A phenylalanine marked this site, its ring set on a strand just ahead of a run of glutamates. It belonged to the target, a DUF4258 domain-containing protein from Thermoproteota, possibly shown here as a single domain.

Target sequence: MSVEKCISKPGAVTVSLVEGYIQVNNNTPCHLHVKALEVEHTITTLVYEPGSIEPTKSAKRHIRERINVDAVIPPGDRLRIYFGPHENVDRVVVIVGDEYGREYRIVTPIVRFEEEEKGKE

Starting nanobody: QVQLQESGGGLVQPGGSLRLSCIASGRTDSIYFMGWFRQVPGKERTFVSGINLEKRIKYYVNSVKGRFTISRDRAKNTVYLQMNSLKPEDTAVYYCAASDSKTFDWYWGQGTQVTVSS

The predicted pose of the binder on its target:
Amino acid sequence: MSVEKCISKPGAVTVSLVEGYIQVNNNTPCHLHVKALEVEHTITTLVYEPGSIEPTKSAKRHIRERINVDAVIPPGDRLRIYFGPHENVDRVVVIVGDEYGREYRIVTPIVRFEEEEKGKE
Amino acid sequence: QVQLQESGGGLVQPGGSLRLSCIASGRTDSIYFMGWFRQVPGKERTFVSGINLEKRIKYYVNSVKGRFTISRDRAKNTVYLQMNSLKPEDTAVYYCAASDSKTFDWYWGQGTQVTVSS
């Protein structure tokens, strides 16, 4: 099965933000070779006037970073990649590769996760 | 080889609730993930919520966390989506999906319409 067919279902690869990590969740039936992440996030800068100890305004800047990964995630498994403070992460794109060196970009949903409770439901 | 049957869609007013069900039949022994996707006409199908059945982990997109609850009945091979506090933006066709580790394929139901309007 080709990587392209395996990832063609939107939302099959998701991302969670966990205490300084970006976690890639592989819910596809394939082994995914993750080459990199592209992370879009926002930072706030403060502006001070001369002689003032208080800021007069703030500005938001949108930043896009690439994090090289080069790891394989087995089907149903997950991978955590350290990023640092992630309160302002807006978007994560997962870059996967195939055996021919082609790359595929996956705009991933950012999801929250929780353990299933014991007992039946 | 795996058939998925959704039920529970319908018309509801904003703030209302619906419970979707998805029954899996056929060769289900290697299904390790089941979940719900939704689609608005003219847009691509998007993930809503899912369960990794082996790892026992539930996932929710941010826009539905706290309002939707996914659960399953293992004895009946059934997955449920309890949808509370419904909003007009939740209007879509909801599809059940399952991922199979032996066939390396996704299985889909035919969809059930959910409409939230006054």

All structures and binding changes were computed, with nothing measured at the bench. Numbering runs sequentially along each chain, without an antibody scheme.

Initially, the binder's CDR2 and adjoining framework lay along target R112 to E116, while CDR1 met the loop at target N27 to P29. A script made substitutions in the baseline, the best design so far.

## Mutant 1

R to L at position 56 and Y to F at 59, both in CDR2, appeared to compromise predicted binding severely. Binder R56 had formed a backbone hydrogen bond and salt bridge with target E116, and Y59 had touched target N25, V111 and F113. Leucine cannot pair charges, a possible cause, but no reliable pose emerged.

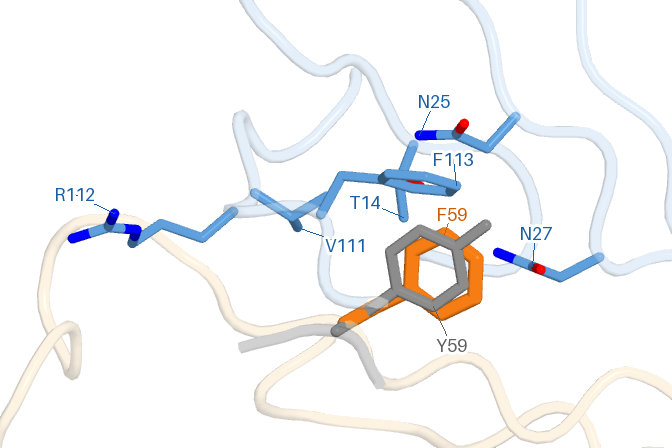
Y to F at 59 near target N25, V111 and F113, with the old side chain gray, the new orange and target residues blue. The close-ups each come from a single predicted structure, whose polar contacts are dashed; the text goes by what most predictions agree on, which may be fewer bonds.

## Mutant 2

With R to Y at position 56 and K to Y at 58, the binder plausibly bound far worse in the model. Its placement was uncertain, but removing positive charge beside target E114 and E116 may have been costly.

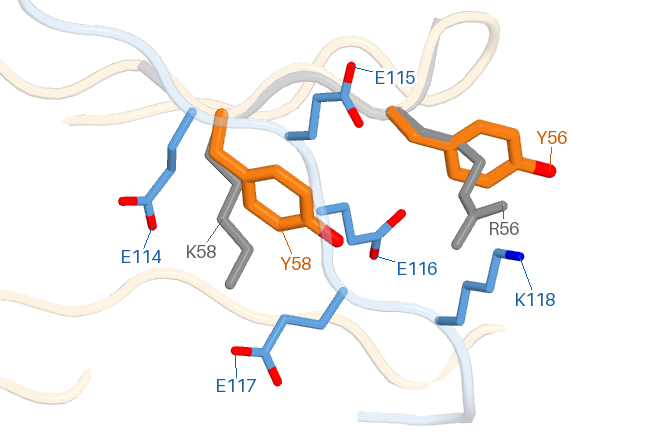
Tyrosines substituted at 56 and 58, overlaid on the earlier pose near target E114 and E116.

## Mutant 3

Y to K at position 32 in CDR1 and N to L at 52 in CDR2 shifted predicted binding favorably, giving a new baseline. Binder Y32 had hydrogen-bonded to the backbone of target N27 and T28, whereas lysine rested against target P75. Leucine replaced a hydrogen bond to target G76 with packing against N27 and G76. Nonpolar contact may have suited that spot, though neither substitution was isolated.

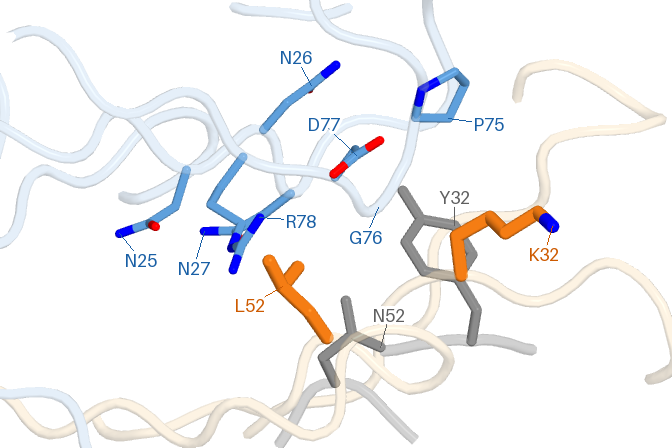
Y to K at 32 and N to L at 52 near target N27, P75 and G76.

## Mutant 4

Versus the baseline, K to P at position 55 in CDR2 with W to Y at 106 in CDR3 gave a much weaker predicted binder. Binder K55 had paired with target D77, and W106 had spread across target K9, A12 and N27 to P29. No dependable pose showed which change mattered.

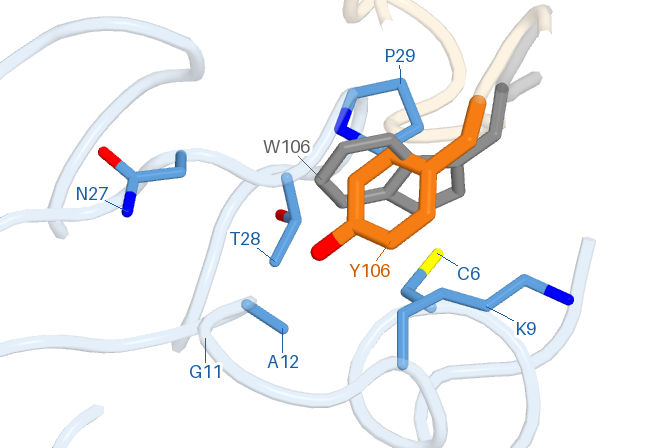
W to Y at 106, overlaid on the earlier pose near target K9 and A12.

## Mutant 5

K to R at position 55 and Y to A at 59 appeared to undermine modelled binding badly, leaving the pose unresolved. Arginine kept the charge, so suspicion fell on losing the ring that covered target V111 and F113.

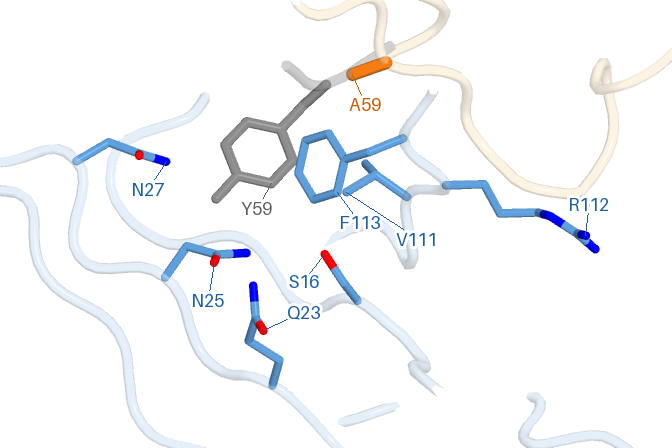
Y to A at 59 near target N25, V111 and F113.

## Mutant 6

With L to Y at position 52 and R to S at 56, the binder was expected to bind far worse. Tyrosine might have crowded target N27 and G76, and serine removed a charge near target E116, but the geometry remained uncertain.

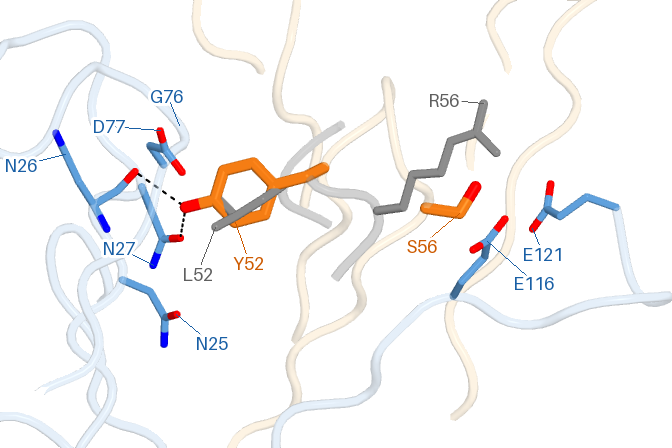
L to Y at 52 and R to S at 56 near target N27, G76 and E116.

## Mutant 7

F to Y at position 33 in CDR1 and I to M at 57 in CDR2 shifted predicted binding sharply downward. Binder F33 had touched target N27, and I57 target R78 and F113. Those contacts did not explain why such mild changes left no trustworthy pose.

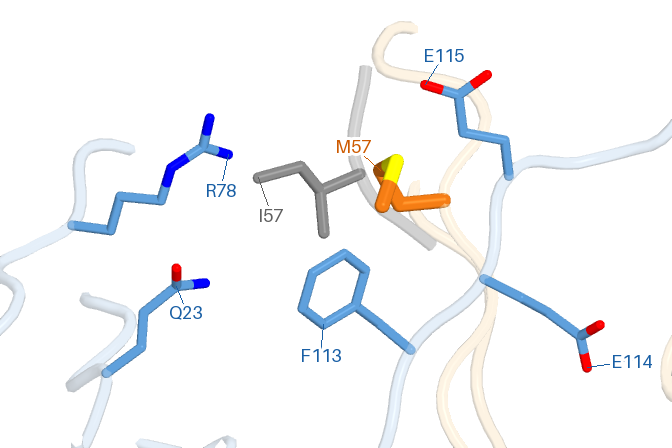
I to M at 57 near target R78 and F113.

## Mutant 8

The mutant with K to D at position 55 and W to Q at 106 was probably much weaker than the baseline, by prediction. It could not be placed reliably, though aspartate might have repelled target D77, the lysine's former partner.

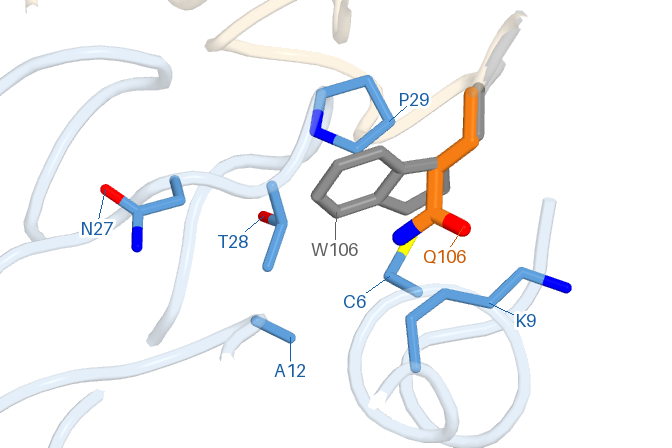
W to Q at 106, overlaid on the earlier pose near target K9 and P29.

## Mutant 9

F to I at position 33, R to S at 56 and K to E at 58 appeared to impair computed binding greatly. No credible arrangement emerged. Besides losing the ring beside target N27, the binder now offered acid to target E114, plausibly replacing a salt bridge with repulsion.

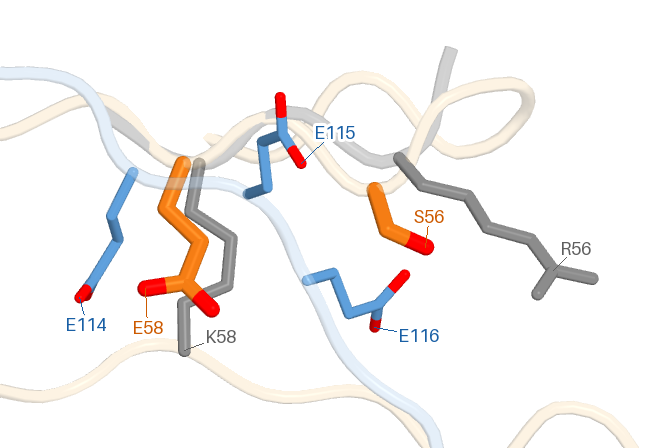
R to S at 56 and K to E at 58, overlaid on the earlier pose near target E114 and E116.

## Mutant 10

With K to F at position 32 and Y to F at 59, the binder plausibly bound better in the model, and became the baseline. Where lysine had reached only target P75, F32 covered target N27, T28, P29, P75 and G76. Prolines and exposed backbone offer good surfaces for a ring. Binder F59 gave up a hydrogen bond to target N25 but kept its packing and added N27. Its presence here suggested that position 56 had been the trouble in mutant 1.

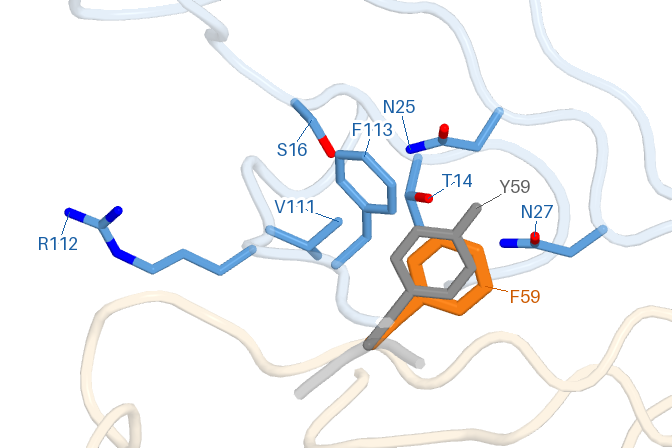
Y to F at 59 near target N25, N27, V111 and F113.

## Mutant 11

F to Y at position 32, F to E at 33 and R to G at 56 moved predicted binding steeply downward. No firm pose remained. Polar groups arrived at the packing around target N27, and the arginine that bridged target E116 and E121 disappeared; either could have hurt.

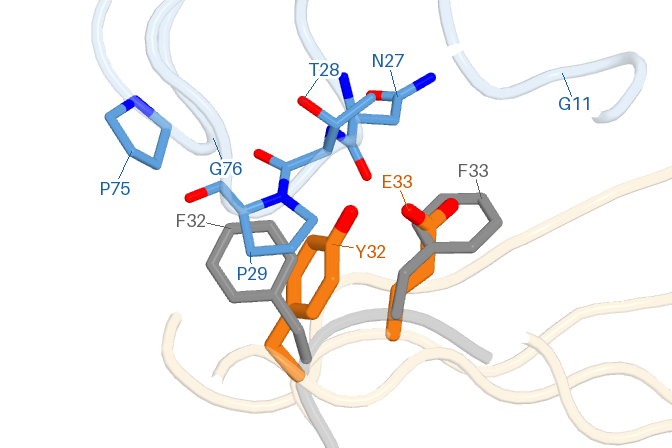
F to Y at 32 and F to E at 33, overlaid on the earlier pose near target N27 and P29.

## Mutant 12

Versus the baseline, S to T at position 99, F to G at 104 and W to V at 106, all in CDR3, gave a stronger predicted binder and were carried forward. Threonine reached target P29, where serine had lacked a steady partner. Glycine surrendered the ring's packing around target M1, K5 and P29, while valine kept target K9 but lost A12. Binder F33 gained K9, so a slimmer loop perhaps seated better.

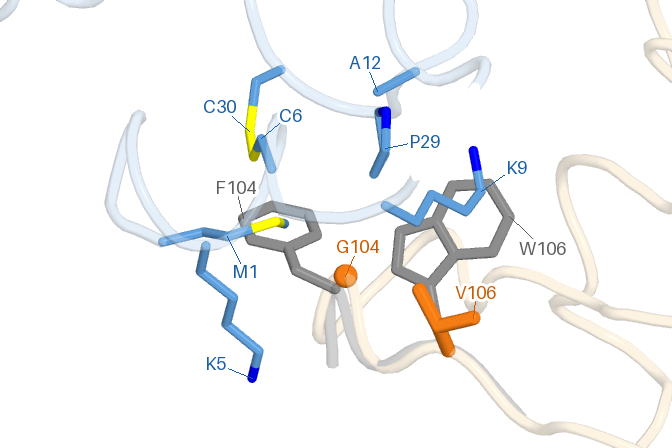
F to G at 104 and W to V at 106 near target K5, K9 and P29.

## Mutant 13

F to Y at positions 32 and 59 appeared to compromise predicted binding heavily. Both tyrosines hydrogen-bonded to target N27, yet Y32 lost target P75 and G76, and binder F33 lost target K9 and N27. Burying hydroxyls costs their contact with water, and the new bonds may not have repaid that and the lost packing.

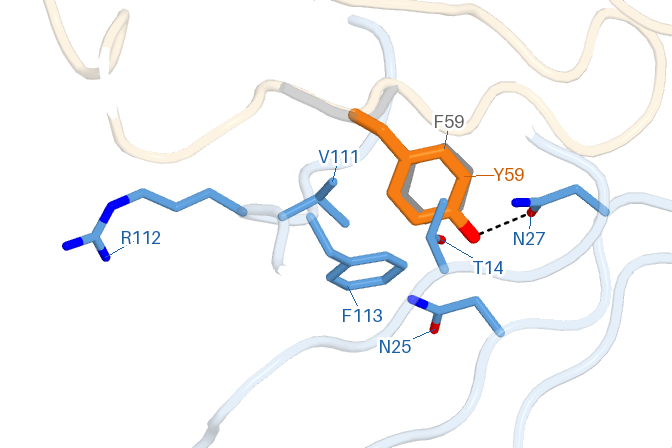
F to Y at 59 near target N25, N27 and F113.

## Mutant 14

With I to R at position 57, G to Y at 104 and V to Y at 106, the binder was expected to bind worse. Arginine left target F113 and hydrogen-bonded to target G76, but approached the like charge of target R78, a possible penalty. The tyrosines added contacts, including target M1 and P10, without a net benefit.

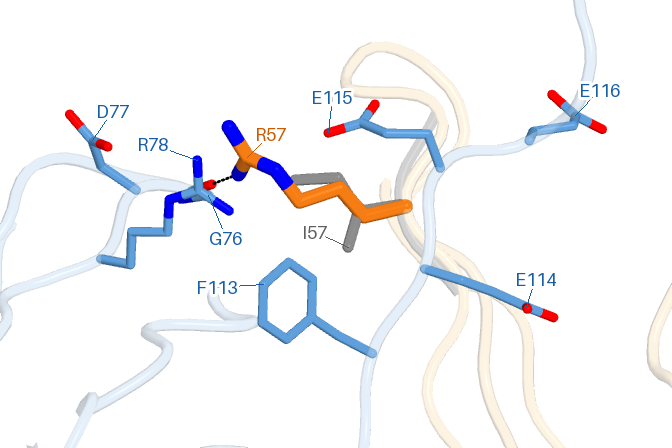
I to R at 57 near target G76, R78 and F113.

## Mutant 15

F to Y at position 33 and D to W at 105 in CDR3 shifted modelled binding strongly for the worse. Tyrosine kept target N27 but lost K9. Tryptophan only grazed target K5, where aspartate had made a salt bridge, so lost charge pairing may have contributed.

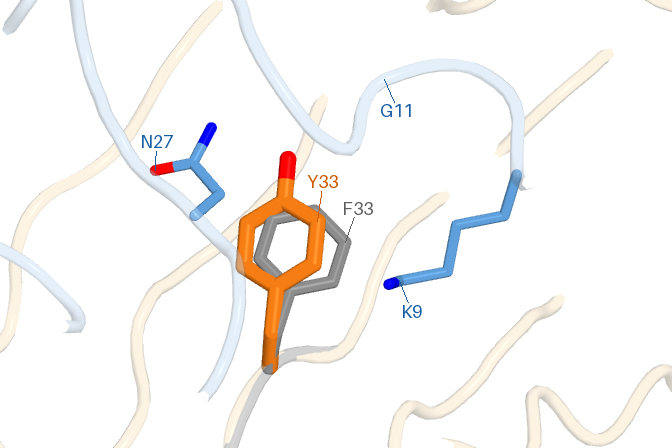
F to Y at 33 near target K9 and N27.

## Mutant 16

The mutant with D to E at position 100 in CDR3 and D to G at 105 was probably weaker than the baseline, by prediction. Either acid at 100 merely brushed target P29. Glycine removed the salt bridge to target K5, the likelier cause.

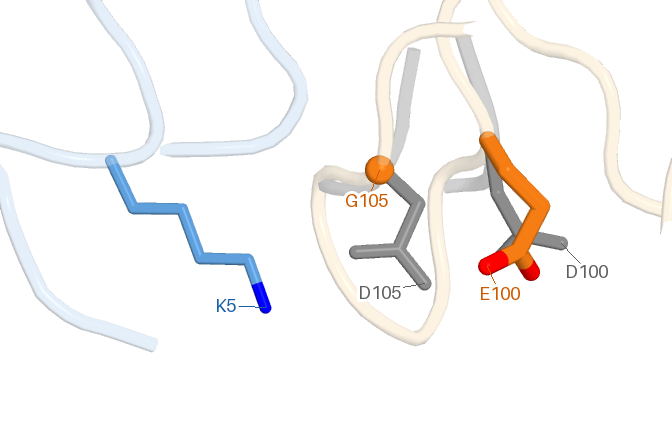
D to E at 100 and D to G at 105, with target K5.

## Mutant 17

I to G at position 57 and T to V at 99 appeared to damage computed binding severely. Glycine had no side chain to lay against target F113, and valine lost threonine's contact with target P29. Binder F47 also lost target G11 and T14, suggesting wider loosening.

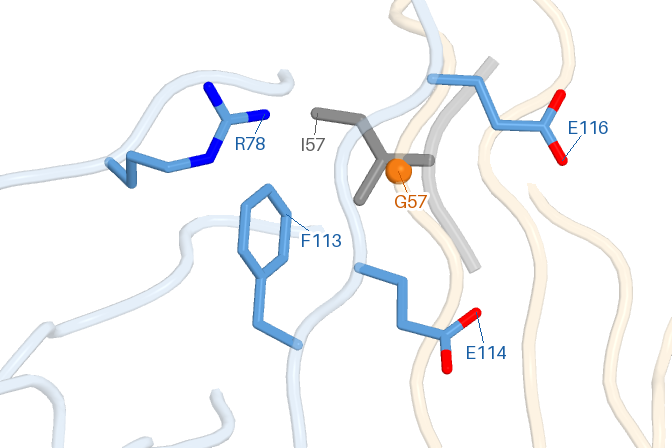
I to G at 57 near target F113 and E114.

## Mutant 18

With R to N at position 56, I to N at 57 and G to I at 104, the binder plausibly bound far worse in the model. Binder N57 still touched target F113, and I104 met target M1. However, N56 kept neither the backbone bond to target E116 nor the salt bridges to E116 and E121, a likely cost.

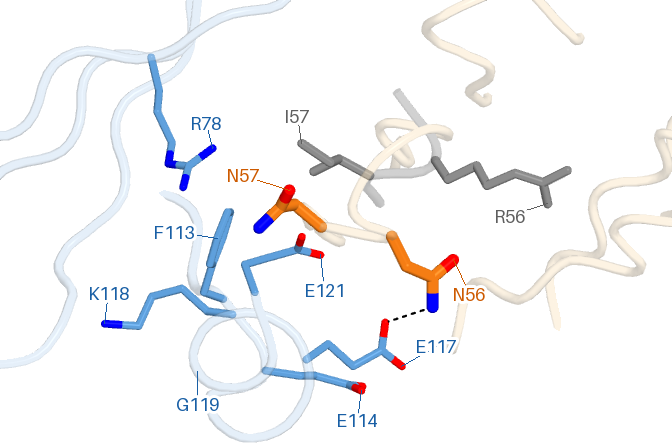
R to N at 56 and I to N at 57 near target F113 and E121.

## Mutant 19

L to I at position 52 and G to E at 104 shifted predicted binding far downward. Isoleucine retained target N27 and G76, and glutamate gained a salt bridge to target K5. These contacts did not explain the decline, though binder F33 and F47 both lost packing.

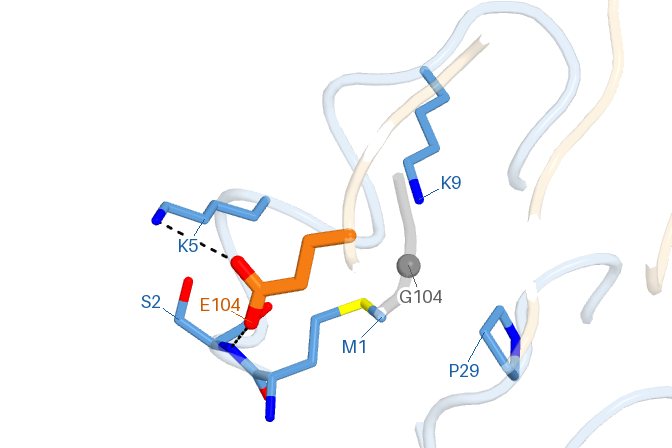
G to E at 104 near target M1, K5 and K9.

## What the predictions favored

Mutant 12 finished best, with a confidently modelled interface and much better predicted binding than the start. It carried F32, L52, F59, T99, G104 and V106.

Final sequence: QVQLQESGGGLVQPGGSLRLSCIASGRTDSIFFMGWFRQVPGKERTFVSGILLEKRIKFYVNSVKGRFTISRDRAKNTVYLQMNSLKPEDTAVYYCAATDSKTGDVYWGQGTQVTVSS

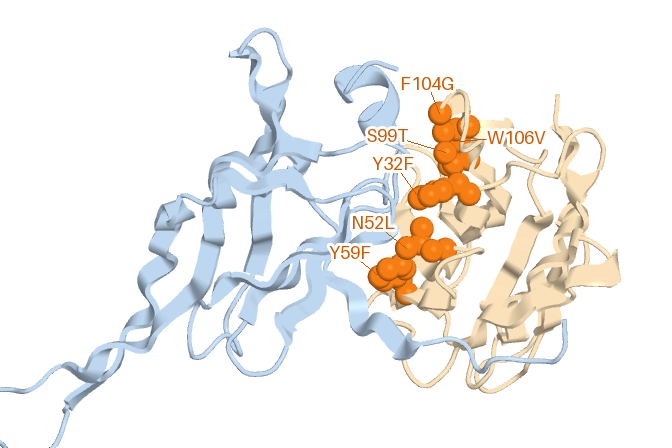
The final complex, with the target pale blue, the binder pale orange and side chains differing from the start as orange spheres.

Because substitutions came in groups, individual preferences remained inferences. The predictions favored nonpolar packing around target N27, P29 and G76, supplied by binder F32, F33 and L52, and against target V111 and F113, supplied by I57 and F59. Framework F37 and F47 covered target P10, G11 and T14.

Binder R56, K58 and Y60 paired backbones with target E116, E114 and R112. The favored charges were positive at 56, 58 and 72, facing the glutamates, and negative at 105, facing target K5. Every mutant replacing R56 fared far worse.

In CDR3, the predictions favored threonine at 99, glycine at 104 and valine at 106. They argued against hydroxyls on the rings at 32, 33 and 59, like charges beside target R78 or E114, and enlarging position 104 simply to add contacts.